The starting design is a 64-residue minibinder of three helices, set against an N-acetyltransferase domain-containing protein from the Pseudomonas syringae group.

Target sequence: MDNENTEVNLEYKIDSALLVNLDKYRFRKSFDCGLPVISKYYHDNLKRALVSENVSCIGACSESAELIGFCTLTFSELDKARVKTFLPEGNIMPVVKVIKLAMLGVDVEYQGLGIGRALLMTAFQRVFKVHGEIPVKGIFLDAAPNAVGFYKALGFQELDEPDEHGSTPMFLHIKYVKAAVQAAAMGSSK

Starting binder sequence: MLTLKQYKELRGGDPEEAKKIYREILKMALAPFYANKKVKKGLSKKVDEEAEEIIEEQEEEEKQ

The binder's N-terminus and first helix lie along the target helix bearing Tyr176 and Ala179. Its second helix rests Met28 against target Arg117, Leu120, Met121, Phe124 and Leu154. The following loop forms backbone hydrogen bonds with target Leu10 and Tyr12, and Asp48 in the third helix makes a salt bridge with target Arg117.

All structures and binding effects described here are inferred by computation, not observed in experiments. Mutations are always in the binder, and each variant is compared with the template, the best design up to that point, beginning with the starting design.

A variant with tryptophan in place of Tyr7 is set against the template, and its predicted binding is inferior. In the first helix, the tyrosine touches target Ala179, while the larger indole reaches Tyr176 as well. The added contact does not explain the decline, and tyrosine stays.

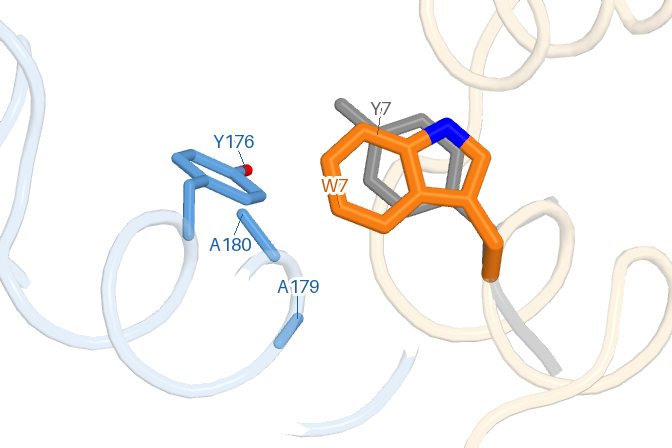
Tryptophan in place of Tyr7 near target Tyr176, Ala179 and Ala180, with the old side chain gray, the new one orange and target residues blue. The close-ups each come from a single predicted structure, whose polar contacts are dashed; the text counts only contacts that most of the models share.

With serine in place of Asn36 and glutamate in place of Gln58, the binder is expected to hold the target far more loosely. Loop residue Asn36 bonds through its backbone to target Tyr12 and touches Lys13, whereas Gln58, in the third helix, has no lasting contact. The variant cannot be placed reliably on the target, so the cause is unresolved.

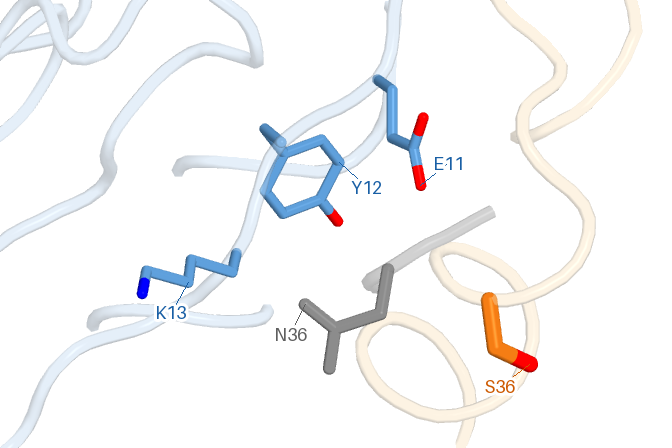
Serine in place of Asn36, overlaid on the template's pose, near target Glu11, Tyr12 and Lys13.

A binder carrying serine in place of Pro32 and glycine in place of Asn36 is predicted to outperform the template by a wide margin. Serine largely gives up the proline's contacts with target Ala118 and Met121, and glycine keeps the backbone bond to Tyr12. Elsewhere, binder Met1 settles against target Ala183 and Ala184, and binder Leu2 gains a backbone bond to Ala183. Removing proline from the second helix and adding flexibility to the loop may let the binder seat itself better, although the two effects cannot be separated. This variant becomes the template.

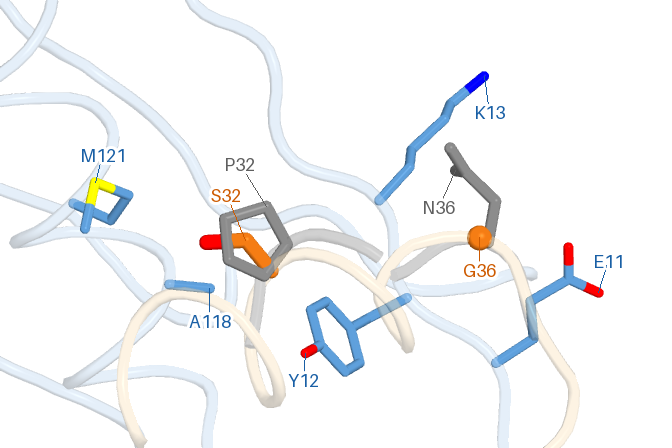
Serine in place of Pro32 and glycine in place of Asn36, near target Glu11, Tyr12, Lys13, Ala118 and Met121.

For isoleucine in place of Leu2 together with glycine in place of Val39, the binding outlook is likely negative. Isoleucine still touches target Gln182 and Ala183 and adds Ala179, but lacks the backbone bond to Ala183. In the loop, glycine loses the valine's backbone bond to target Leu10 and only grazes Glu11. Both mutations alter main-chain preferences, which may explain how side-chain changes cost backbone bonds.

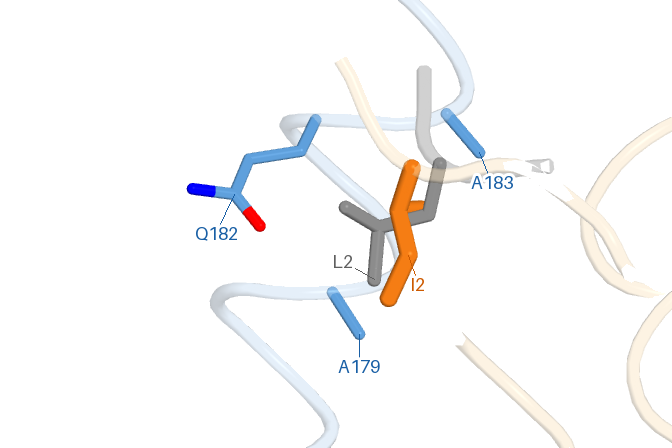
Isoleucine in place of Leu2, with the template overlaid on the new pose, near target Ala179, Gln182 and Ala183.

Aspartate in place of Glu24, paired with glutamate in place of Lys40, is a predicted regression. In the second helix, Glu24 lies against target Ala153 and Leu154, and the shorter aspartate reaches only Ala153. Reversing the loop charge at position 40 removes a salt bridge with target Glu7 and a contact with Asn9. Lost reach and like-charge repulsion are both plausible causes.

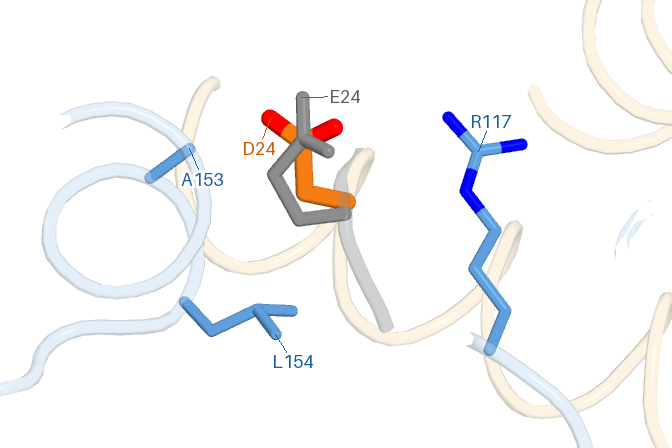
Aspartate in place of Glu24, near target Arg117, Ala153 and Leu154.

Together, glutamine in place of Leu10, leucine in place of Ala35 and glutamine in place of Lys41 sharply decrease predicted affinity. Position 10 loses most of its hydrophobic contact with target Ala179, and position 41 no longer hydrogen-bonds to the backbone of target Glu109 and Gln111. Leucine at loop position 35 extends the alanine's contact with target Tyr12 to Lys13 and Ile14, but any benefit appears to be outweighed.

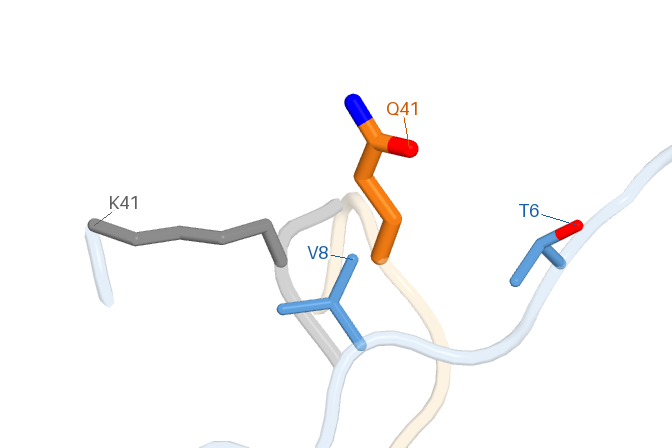
Glutamine in place of Lys41, with the template overlaid on the new pose, near target Thr6 and Val8.

When aspartate in place of Glu24 is combined with histidine in place of Lys27, modelled binding is far inferior to the template's. Aspartate again falls short of target Leu154. Histidine, also in the second helix, keeps the lysine's contact with target Arg117 while relieving the close approach of like charges. That apparent advantage does not rescue the variant, in which binder Leu2 also loses its backbone bond to target Ala183.

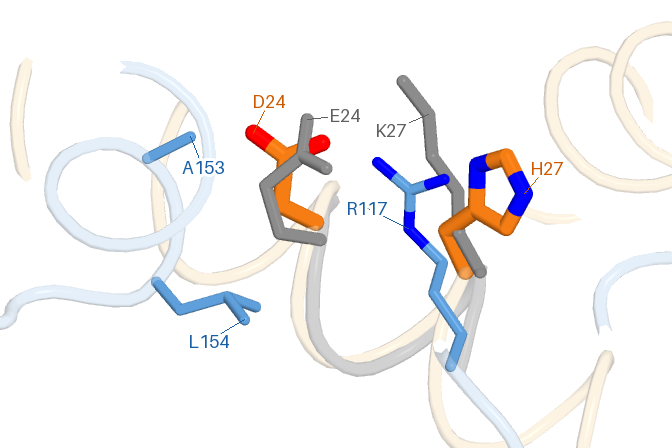
Aspartate in place of Glu24 and histidine in place of Lys27, near target Arg117, Ala153 and Leu154.

After isoleucine is put in place of Tyr7, aspartate in place of Glu24 and alanine in place of Leu43, the predicted grip is much looser. In the template, Tyr7 covers target Ala179 and Ala183, and Leu43, at the start of the third helix, lies against target Leu113 and bonds to the Gly112 backbone. All three replacements are smaller and may strip away packing, but no dependable pose emerges to confirm this.

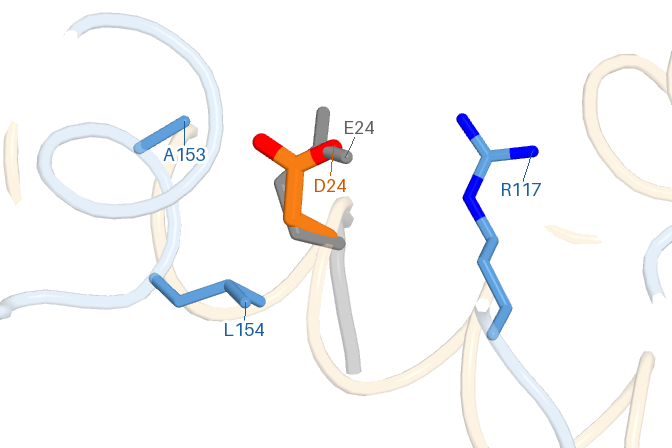
Aspartate in place of Glu24, with target Arg117, Ala153 and Leu154 drawn.

A binder with phenylalanine in place of Ile21, aspartate in place of Glu24 and isoleucine in place of Val39 is computed to fall far short of the template. Ile21, in the second helix, rests on target Leu154 and Gly155, and Val39 pairs with the target Leu10 backbone. The variant's placement is too uncertain to assign new contacts. Aspartate at position 24 recurs in poorer variants, though never as the sole mutation.

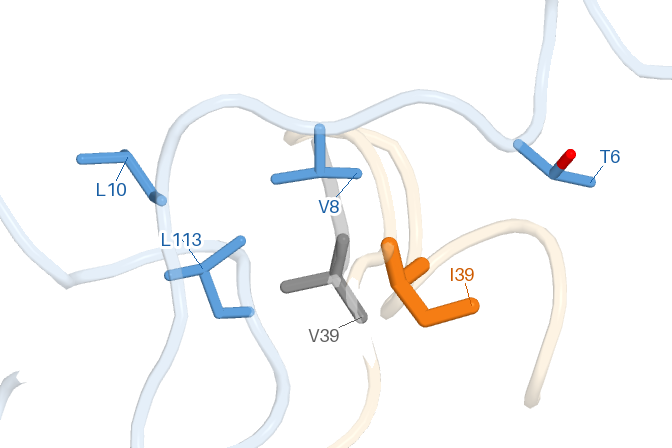
Isoleucine in place of Val39, near target Thr6, Val8, Leu10 and Leu113.

With lysine in place of Glu24 and tyrosine in place of Asp48, the binding outlook is likely to be strongly negative. Lysine is long enough to keep the contacts with target Ala153 and Leu154, but tyrosine forfeits the salt bridge with Arg117 and finds no stable partner. Removing two acidic groups and adding a basic one probably suits the surroundings of this arginine poorly.

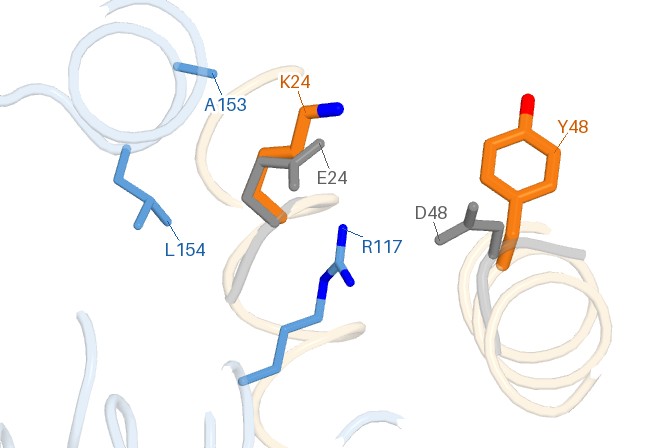
Lysine in place of Glu24 and tyrosine in place of Asp48, near target Arg117, Ala153 and Leu154.

Serine in place of Ile21 is a predicted improvement. Serine gives up the contact with target Gly155, keeps that with Leu154, and gains a backbone hydrogen bond to Ala153. Binder Glu24 now reaches target Phe150 too. The smaller side chain seems to let the second helix approach closely enough for the main chains to bond, and this variant becomes the template.

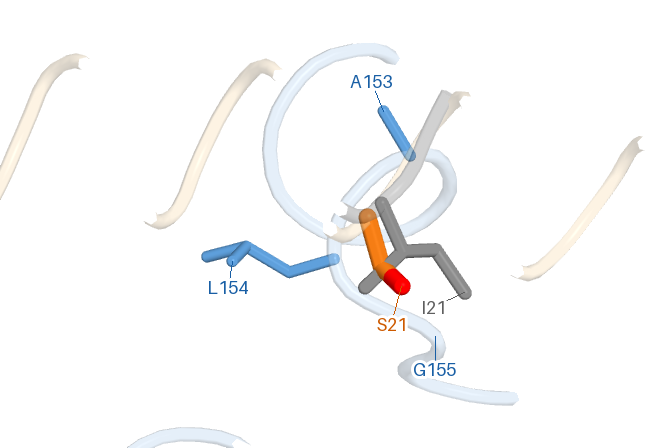
Serine in place of Ile21, near target Ala153, Leu154 and Gly155.

Aspartate in place of Leu43 decreases the binder's computed affinity. The leucine's contact with target Leu113 and its backbone bond to Gly112 give way to a glancing contact with Gly112, and binder Lys38 loses its salt bridge with target Glu11. A short, charged side chain is probably a poor partner for this hydrophobic spot.

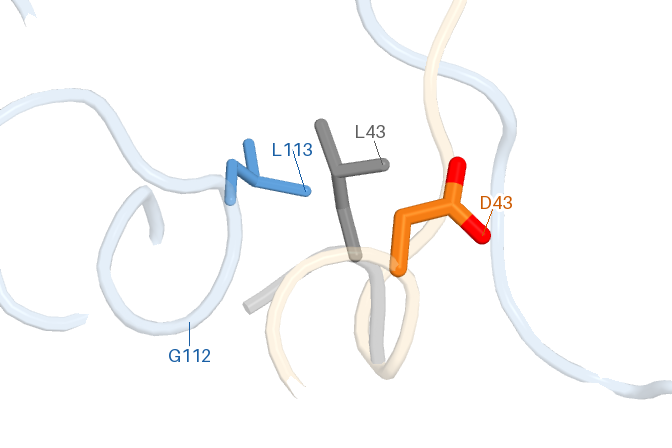
Aspartate in place of Leu43, near target Gly112 and Leu113.

Against the template, a variant with aspartate in place of Ser21 and tyrosine in place of Val39 shows far inferior predicted binding. Aspartate hydrogen-bonds to the target Gly155 backbone but gives up the bond to Ala153 and the contact with Leu154. Tyrosine preserves the backbone bond to target Leu10 and adds contact with Tyr12, while neighboring binder Lys38 loses its salt bridge with target Glu63. The new contacts apparently do not compensate.

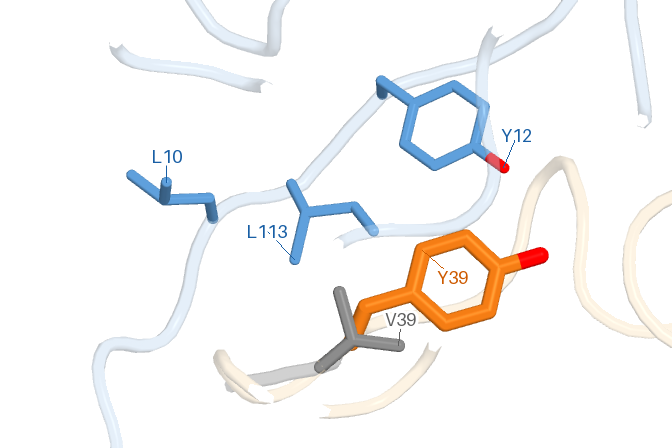
Tyrosine in place of Val39, near target Leu10, Tyr12 and Leu113.

With methionine in place of Leu2, phenylalanine in place of Ser21 and glutamate in place of Val47, the binder is expected to hold on more loosely. Methionine spreads over target Ala179, Gln182 and Ala183, and phenylalanine touches Ala153 and Gly155, but both positions lose their backbone bonds. In the third helix, glutamate forms a salt bridge with target Arg117, which the valine only brushes. The lost main-chain pairing may count for more than this added charge pair.

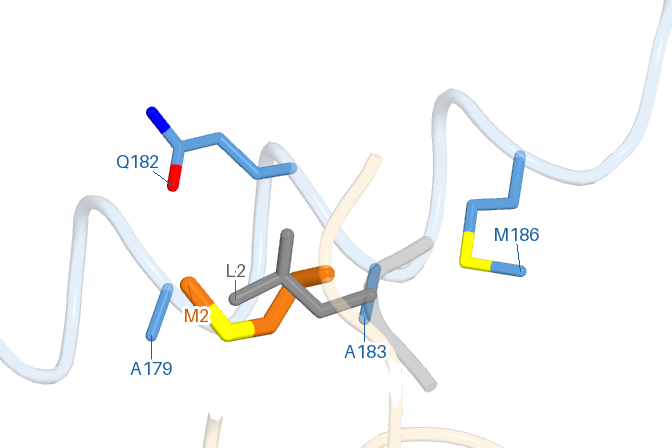
Methionine in place of Leu2, with the template overlaid on the new pose, near target Ala179, Gln182, Ala183 and Met186.

A binder carrying glycine in place of Leu10 and glutamate in place of Arg11 is predicted to underperform the template greatly. Glycine loses the contact with target Ala179, whereas glutamate still lies against Tyr176, as the arginine does. Glycine may also destabilize the first helix, and a cost from the charge reversal cannot be excluded.

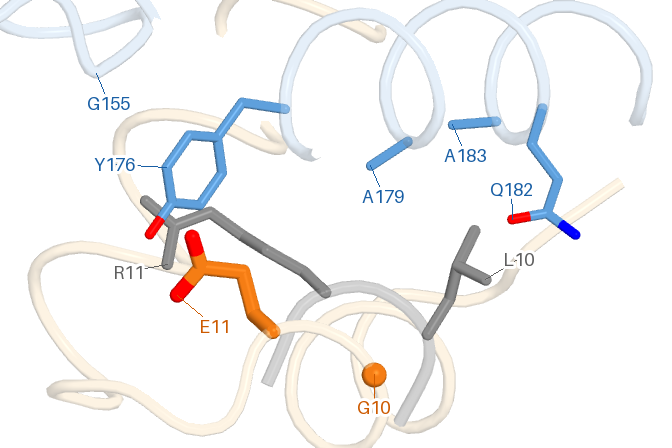
Glycine in place of Leu10 and glutamate in place of Arg11, near target Gly155, Tyr176, Ala179, Gln182 and Ala183.

For glutamate in place of Gln6, valine in place of Ala35 and threonine in place of Ser44, the binding outlook is likely positive. Position 6, in the first helix, has no persistent target contact with either residue. Threonine, in the third helix, retains the serine's hydrogen bonds to the backbone of target Gly112 and Gly114. Valine widens the contact with target Tyr12 to include Lys13 and Ile14. This extra packing is a plausible contribution, but no mutation is isolated, and leucine makes the same contacts in a much poorer variant. All three mutations pass into the template.

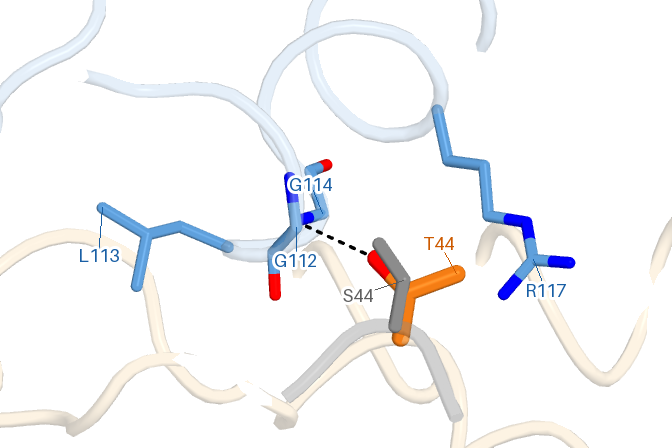
Threonine in place of Ser44, near target Gly112, Leu113, Gly114 and Arg117.

The combination of aspartate in place of Leu10, methionine in place of Ser21 and glutamine in place of Lys38 is a large predicted regression. Aspartate trades contact with target Ala179 for a salt bridge with Lys175. Methionine touches target Gly155 and loses the bond to Ala153, consistent with a need for a small residue there. Neutral glutamine cannot maintain the loop lysine's salt bridges with target Glu11 and Glu63.

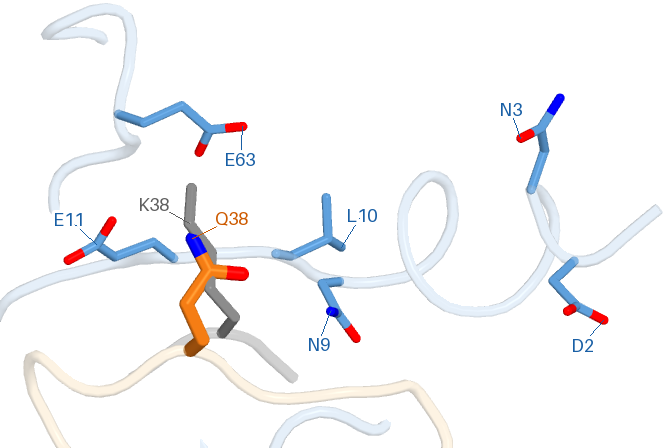
Glutamine in place of Lys38, with target Asp2, Asn3, Asn9, Leu10, Glu11 and Glu63 drawn.

On its own, leucine in place of Lys38 greatly decreases predicted affinity. Leucine offers no charge to pair with target Glu11 and Glu63, and the variant has no trustworthy pose. As with glutamine, the result suggests that this acidic patch needs a positive partner.

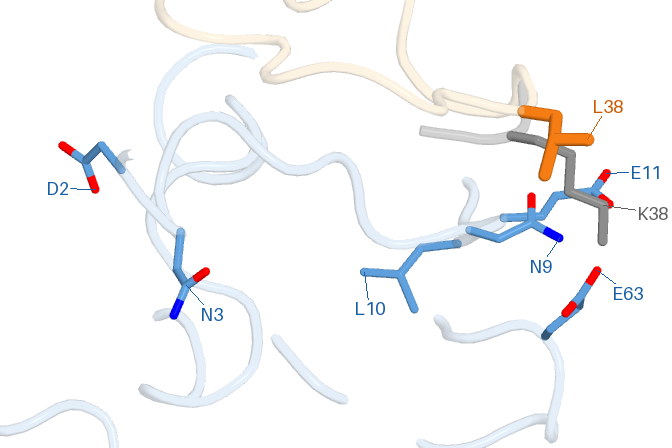
Leucine in place of Lys38, with target Asp2, Asn3, Asn9, Leu10, Glu11 and Glu63 drawn.

The best design overall carries glutamate in place of Gln6, serine in place of Ile21, serine in place of Pro32, valine in place of Ala35, glycine in place of Asn36 and threonine in place of Ser44. It is predicted to bind far better than the starting design, and its interface is modelled with confidence.

Final binder sequence: MLTLKEYKELRGGDPEEAKKSYREILKMALASFYVGKKVKKGLTKKVDEEAEEIIEEQEEEEKQ

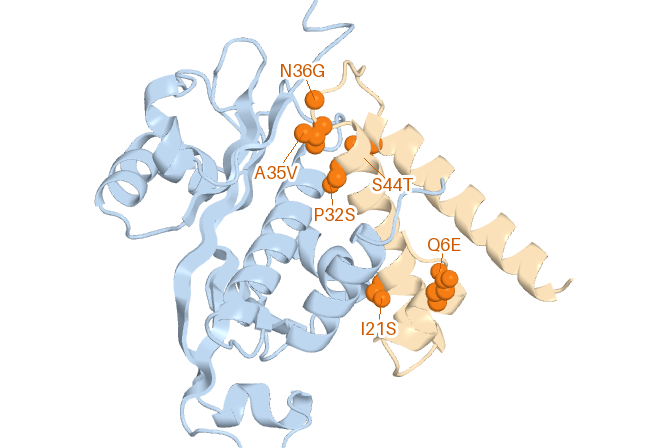
The whole final complex, with the target pale blue, the binder pale orange and side chains that differ from the start as orange spheres.

For this target, the predictions favor close main-chain pairing supported by hydrophobic packing. Backbone bonds join binder positions 2 and 21 to target Ala183 and Ala153, positions 36 and 39 to target Tyr12 and Leu10, and positions 42 to 44 to target Gly112. Single mutations support a small serine at 21, a positive lysine at 38, a hydrophobic leucine at 43, and tyrosine over tryptophan at 7.

Evidence from combined mutations, which is less direct, favors leucine at 2 and 10 against the target's alanine-rich helix, the reach of glutamate at 24, and serine at 32 with glycine at 36. It also favors valine at 35 and 39, lysine at 40 and 41, threonine at 44, and aspartate at 48 opposite target Arg117. Binder Met28 sits in the central hydrophobic patch but is never varied. The predictions argue against bulk at 21, loss of the charge at 38 or 48, polar replacements for the leucines at 10 and 43, and extra side-chain contacts that come at the expense of backbone hydrogen bonds.